The target was dual specificity protein phosphatase 1 from flowering plants, a member of an enzyme family that removes phosphate from both tyrosine and serine or threonine. The site combined one face of a helix near its N-terminus with neighbouring helices and loops.

Target sequence: MDKVEDSIKNQIAALWRVINVTRSFKEDNLPCQIEEGLFLGSFGAANNKDALKSKNITHILTVANSLAPAHRDDFIYKVIGVADKEDTNLRQYFDECFSFIDQAKRQGGGVLVHCFVGRSRSVTIVVSYLMRKHGMSLSQALDHVKKRRPQAAPNLGFISQLQDFEKSLQGAST

The starting design was a 69-residue helical minibinder: RRERLREQMERLKARALREHAGNPSKVLFVLTVADLIYLYFAAQEDDEEKDNEAQAYFAALEEEVLFGQ

Folding the sequences together gives this model.
């Protein structure tokens, strides 16, 4: 009885999360500018074609395995199919994501980096880019992103991967 | 369009069955809610805002239930 009741409570809570996150995209539908040519956002931002075009966004980097490109005629897509789990290896994708971002900038356009909610997967990619390209520490890069998208909060596994990445950029040996 | 909506639903169902077979309660929940999403949006007029909303519900079901704790 207790396990059946707990299962029902968990399902109701899951339904509320589905409804609430979906409704949040009505308000969370604009790309957040991180720097010239680099934007961060949610699925709501990724669907807002007019806002993306007004910001000169030409490329979309999707970091999720739940989403398919919706506007292939309008944007150049790259999809990194990963879940927002602590054991997801994002580090293996950093270099190809950096190349995609740099390509968009070289072509005179911009890139939206997004996942589903724009909190964890996409933030991790953007933070790693700032660390590699501008020599920012993890703390500096994350602060820079949080000032522009306050809901930025990578999961703990991604934080660990960013800490290891920081050490590799410093050439650190302790 | 209904065909795109059905394809989204079926892709999600297939993933749930393939990847979460060891959790039949979760799979049943996902299949049931996916059907409800489909029925709700299939009854509505075809426009871009509704298509985006439908995709958000299917993705949320995947992100919040299949991958969530």
């Amino acid at each position: 009885m207790d396990k059946v009741e707990d299962s029902i409570k968990n399902q109701i809570a899951a339904l509320w999360r589905v409804i609430n996150v979906t409704r949040s995209f009505k308000e969370d539908n604009l790309p957040c500018q991180i720097e010239e040519g680099l934007f961060l956002g949610s699925f709501g931002a990724a669907n807002n074609k007019d806002a993306l075009k007004s910001k000169n966004i030409t490329h979309i980097l999707t970091v999720a395995n739940s989403l398919a490109p919706a506007h292939r005629d309008d944007f150049i897509y790259k999809v990194i199919g990963v879940a927002d789990k602590e054991d997801t290896n994002l580090r293996q994708y950093f270099d190809e994501c950096f190349s995609f971002i740099d390509q968009a900038k070289r072509q005179g356009g911009g890139v939206l980096v997004h996942c589903f909610v724009g909190r964890s997967r996409s933030v991790t990619i953007v933070v790693s880019y700032l660390m590699r390209k501008h020599g920012m520490s993890l703390s500096q890069a994350l602060d820079h992103v949080k000032k522009r998208r306050p809901q930025a909060a990578p999961n703990l596994g991604f934080i660990s991967q960013l800490q290891d990445f920081e050490k590799s950029l410093q050439g650190a040996s302790t | 369009r209904r065909e795109r909506l059905r394809e989204q639903m079926e892709r999600l169902k297939a993933r749930a069955l393939r990847e979460h077979a060891g959790n039949p309660s979760k799979v049943l929940f996902v299949l049931t809610v996916a059907d409800l999403i489909y029925l709700y949006f299939a009854a509505q007029e075809d426009d871009e805002e509704k298509d985006n909303e439908a995709q958000a519900y299917f993705a949320a079901l995947e992100e919040e239930v299949l991958f969530g704790q």

Its third helix made most of the contacts, lying across the target's Val18, Thr22, Phe43 and Phe116, while its second helix reached the target's Gln11, Ala14 and Leu15. All the structures and binding effects described here were computed, not measured. A script chose the substitutions, and each design was built on and compared with the best so far, called the baseline.

With A59Q, the binder's predicted hold on the target was essentially unchanged. The binder's Ala59 had rested against the target's Phe116. Glutamine kept that contact, reached the target's Leu67 and hydrogen-bonded to the backbone of Asn65. Meanwhile the binder's Arg15 lost its own bond to that backbone, and Glu62 replaced Glu63 as the hydrogen-bond partner of the target's Ser66. Gains and losses seemed to cancel, and the baseline stayed.

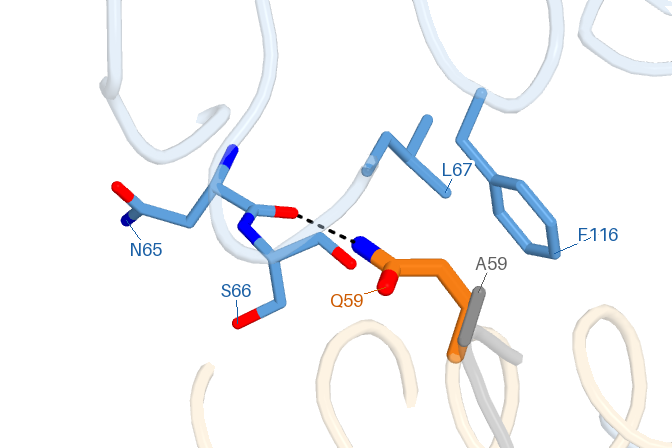
A59Q beside the target's Asn65, Ser66, Leu67 and Phe116, with the old side chain in gray, the new one in orange and target residues in blue. Each close-up shows one of several predicted models, with close polar atoms joined by dashes; only those that persist from model to model count as bonds in the text.

The F29Q+E62A design's affinity was estimated to be far lower than the baseline's, and it could not be placed reliably on the target. The binder's Phe29 had covered the target's Gln11, Ala14 and Leu15, while Glu62 had leaned on Ser66. A polar amide is a plausible misfit for a largely greasy patch, but the two substitutions came together, so neither could be singled out.

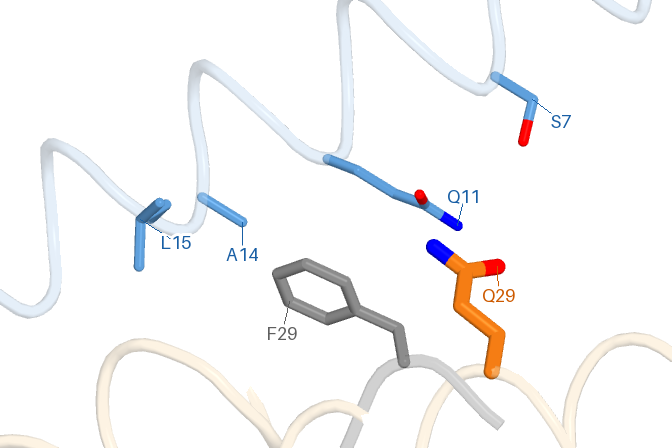
F29Q, laid onto the earlier design's pose, with the target's Ser7, Gln11, Ala14 and Leu15.

Once N52A+F67D was introduced, the modelled interaction stayed much as it was. The binder's Asn52 had packed against the target's Asn47, and Phe67 against Lys85, whereas both shorter replacements only grazed the surface. The binder's Ser25 gained a hydrogen bond to the target's Ser7, and Arg15 lost its bond to Asn65. Neither substitution was carried forward from this design.

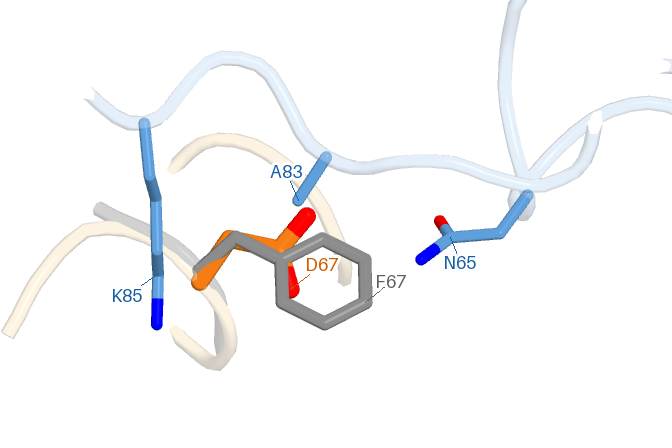
F67D near the target's Asn65, Ala83 and Lys85.

For V65I, the prediction was weaker binding than the baseline. The binder's Val65 had hardly reached the target's Ala14 and Val18, and the longer isoleucine packed against both. However, the binder's Glu64 lost its backbone hydrogen bond to the target's Arg17, and the bond from Arg15 to Asn65 also went. The extra bulk may have nudged the helix out of position, costing more than the new packing returned.

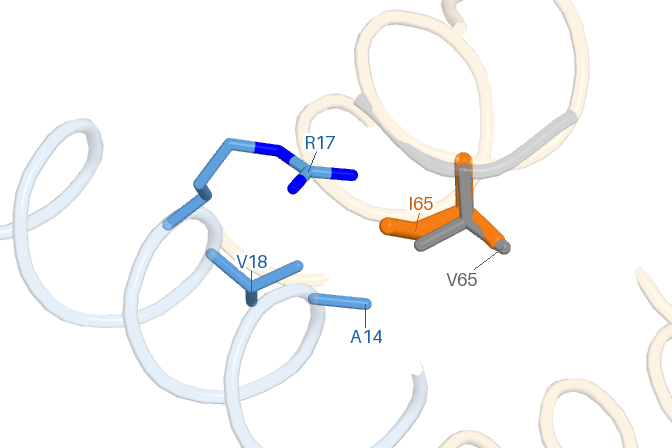
V65I with the target's Ala14, Arg17 and Val18.

The substitution Y57Q brought a steep decline in computed binding and left no trustworthy pose. The binder's Tyr57 had spread its ring over the target's Val18, Ile19 and Thr22. Glutamine is narrower and more polar, so it probably could not cover this mostly nonpolar stretch of helix.

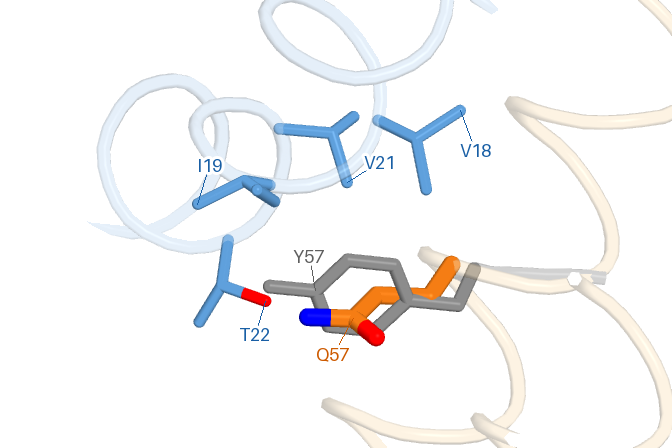
Y57Q facing the target's Val18, Ile19, Val21 and Thr22.

If A59G was introduced, binding was expected to stay about the same. Without alanine's methyl group, the binder's position 59 only brushed the target's Ser66 and Phe116. Elsewhere, the binder's Glu64 picked up packing on the target's Val21, while Phe67 came away from Lys85. Since both glutamine and glycine were tolerated, position 59 appeared to contribute little, and alanine stayed.

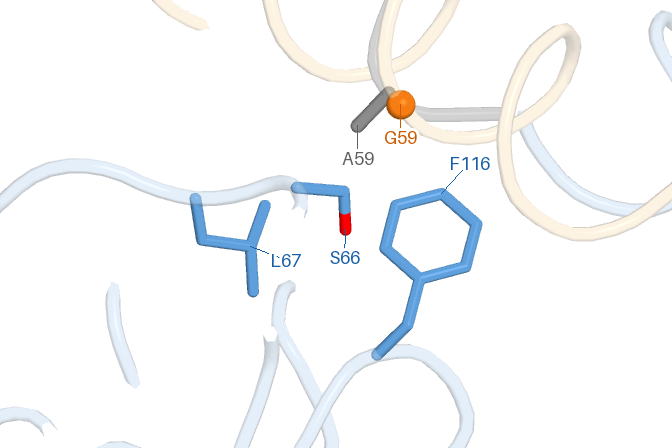
A59G next to the target's Ser66, Leu67 and Phe116.

With A60M, the predicted hold loosened drastically, and the binding arrangement became uncertain. The binder's Ala60 had nestled against the target's Val18 and Phe116. Methionine suits such hydrophobic neighbours chemically, so size was the likelier problem. Where a helix lies close to its partner, a methyl group may be all that fits.

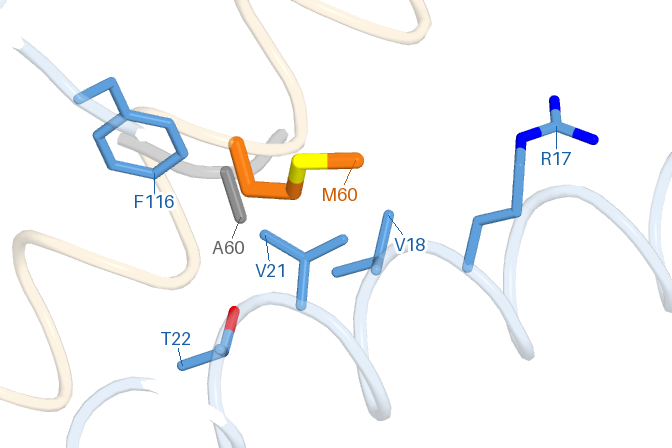
A60M among the target's Arg17, Val18, Val21, Thr22 and Phe116.

The affinity of Y57A+E62F was estimated to be far below the baseline's, again without a dependable pose. Alanine removed the binder's ring from the target's Val18, Ile19 and Thr22, while phenylalanine put a bulky hydrophobe where Glu62 had met the polar Ser66. Losing the tyrosine could have been enough, judging by Y57Q, though the effect of E62F was not separated.

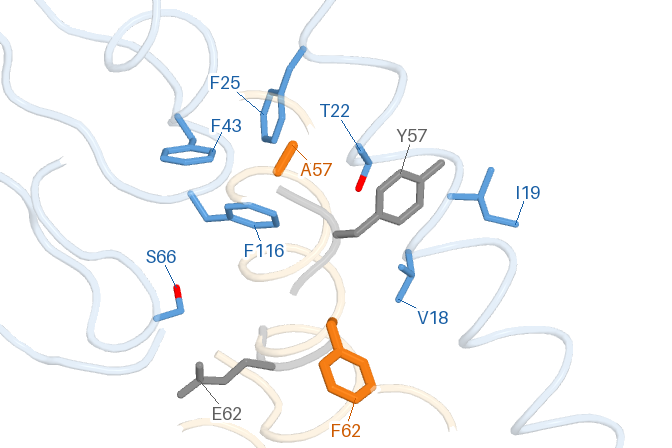
Y57A+E62F, laid onto the earlier design's pose, with target residues including Val18, Ile19, Thr22, Ser66 and Phe116.

Once F67D was introduced on its own, the modelled interaction strengthened, and this design became the baseline. The contacts did not explain the gain. The binder's Phe67 had packed on the target's Lys85, but aspartate only skimmed Asn65, Ala83 and Lys85, and the bond from the binder's Arg15 to Asn65 disappeared. A negative charge may simply suit a polar edge near a lysine better than a ring does. The neutral result for N52A+F67D now suggested that N52A had offset the benefit.

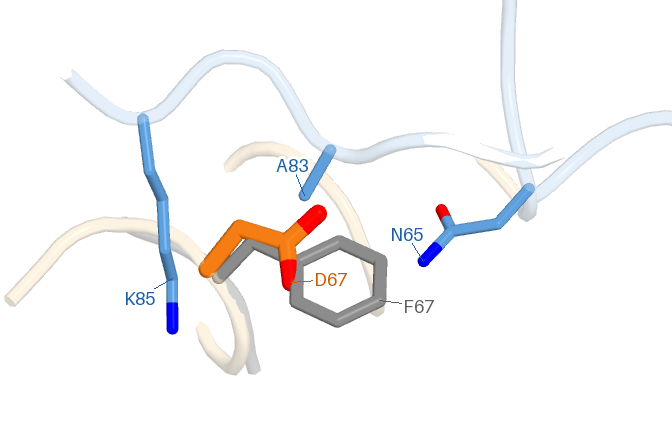
F67D alongside the target's Asn65, Ala83 and Lys85.

For F29H+E64I, the computed verdict was weaker binding than the new baseline. Histidine at the binder's position 29 kept the target's Gln11 and Ala14 but traded Leu15 for Asn10, and the binder's Leu28 and Thr32 gained contacts with Gln11. Isoleucine at 64 gave up glutamate's salt bridge to the target's Arg17, kept the packing and backbone hydrogen bond there, and added Phe116. Farther off, the binder's Glu48 lost the salt bridge to the target's Lys49 and the contacts with His71 that it made in the baseline. Either substitution could have been responsible.

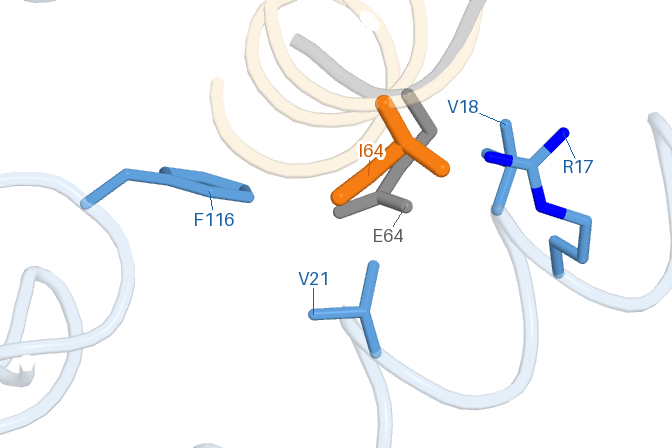
E64I with the target's Arg17, Val18, Val21 and Phe116.

Making the substitution Y57P led to a decline in predicted binding. In this baseline the binder's Tyr57 packed on the target's Val18 and Thr22, and proline retained only Thr22. The binder's Asn52 gained contacts with the target's Ala70, but Glu48 again lost Lys49 and His71. Proline can distort a helix, yet the drop was milder than with glutamine, for reasons the contacts left unclear. Every replacement at 57 was consistent with a need for the broad ring.

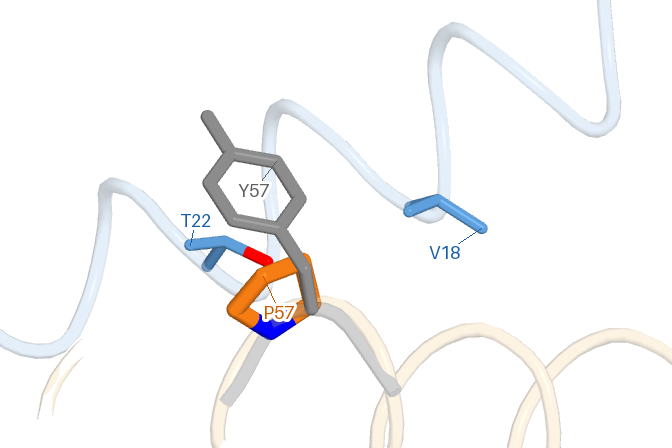
Y57P opposite the target's Val18 and Thr22.

If Q55E was introduced, binding was expected to weaken sharply. The binder's Gln55 had packed on the target's Phe43 and, in this baseline, hydrogen-bonded to the backbone of Ala68. Glutamate kept the packing but lost the bond. It has nearly the same shape but no amide hydrogen to donate, so it probably left an unsatisfied charge beside the loop.

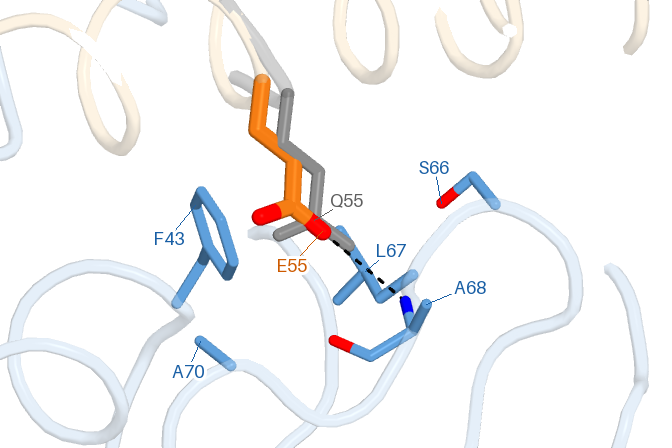
Q55E by the target's Phe43, Ser66, Leu67, Ala68 and Ala70.

With A56G+A60I, the modelled hold became far looser, and no convincing placement emerged. The binder's Ala56 had sat against the target's Phe25 and Phe43, and Ala60 against Val18 and Phe116. Glycine removes a packing methyl and tends to destabilize helices, while isoleucine adds branched bulk. Crowding at 60 would agree with A60M, though either substitution might have contributed.

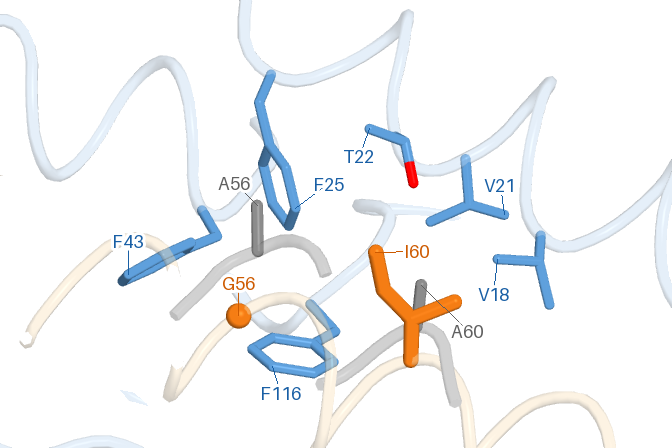
A56G+A60I with target residues including Val18, Phe25, Phe43 and Phe116.

The S25D+E64D design's estimated affinity was much lower than the baseline's, and its position on the target was unresolved. The binder's Ser25 had lain just within reach of the target's Ser7 and Gln11, while Glu64 had packed and formed a salt bridge with Arg17. Aspartate at 64 kept the charge but offered less reach and less nonpolar surface. That may have mattered, as may the new charge at 25.

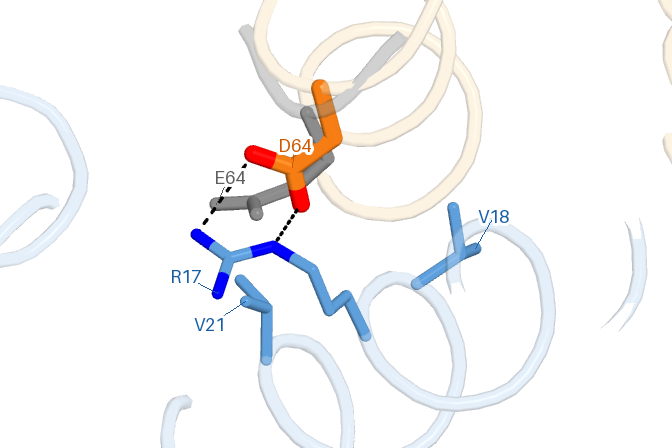
E64D near the target's Arg17, Val18 and Val21.

Once F41Y+E64I was introduced, the predicted interaction strengthened, and both substitutions were kept. The binder's position 41 made no consistent target contact as either phenylalanine or tyrosine. Ile64 gave up the salt bridge and backbone hydrogen bond to the target's Arg17 and packed against Arg17, Val18 and Val21, while the binder's Ser25 gained a hydrogen bond to Gln11. Nonpolar packing at 64 was an appealing explanation, but E64I was never tested alone and had fared worse alongside F29H. The credit belonged to the pair.

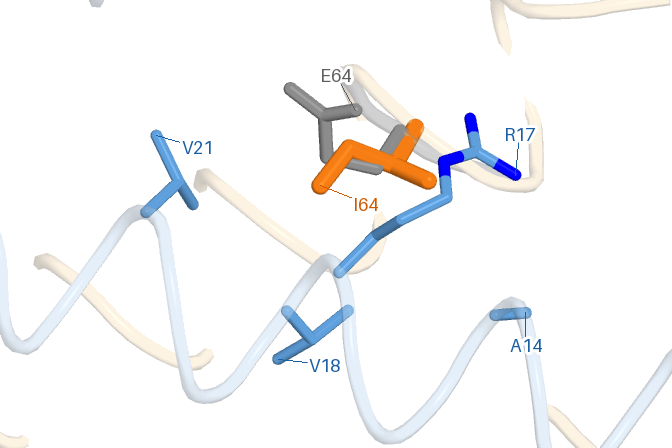
E64I against the target's Ala14, Arg17, Val18 and Val21.

That design was the best overall. It carried F41Y+E64I+F67D, had a confidently modelled interface and was predicted to bind far better than the starting design.

Final sequence: RRERLREQMERLKARALREHAGNPSKVLFVLTVADLIYLYYAAQEDDEEKDNEAQAYFAALEEIVLDGQ

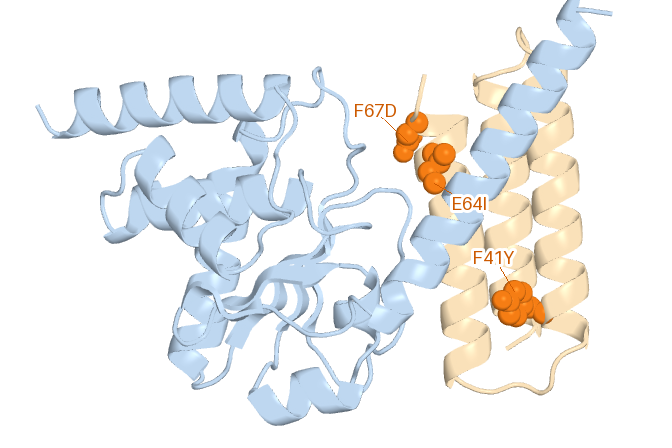
The whole final complex, with the target in pale blue, the binder in pale orange and side chains that differ from the start as orange spheres.

For this target, the predictions favored a close-lying helix with a broad aromatic side chain at binder position 57, over the target's Val18, Ile19 and Thr22. They favored alanine at 60 against Val18 and Phe116, and a neutral amide at 55 to bond with the Ala68 backbone. Paired substitutions gave more tentative support to alanine at 56, phenylalanine at 29 over Ala14 and Leu15, and isoleucine at 64 beside Val18 and Val21.

Around that core, the best design held the binder's Glu48 against the target's Lys49 and His71, and Glu63 against Ser66 and Arg121, though neither was varied. At the edge near the target's Lys85, aspartate at 67 was preferred to phenylalanine, while position 59 was forgiving. The predictions argued against added bulk at 60 or 65, a negative charge at 55, and removing the ring at 57.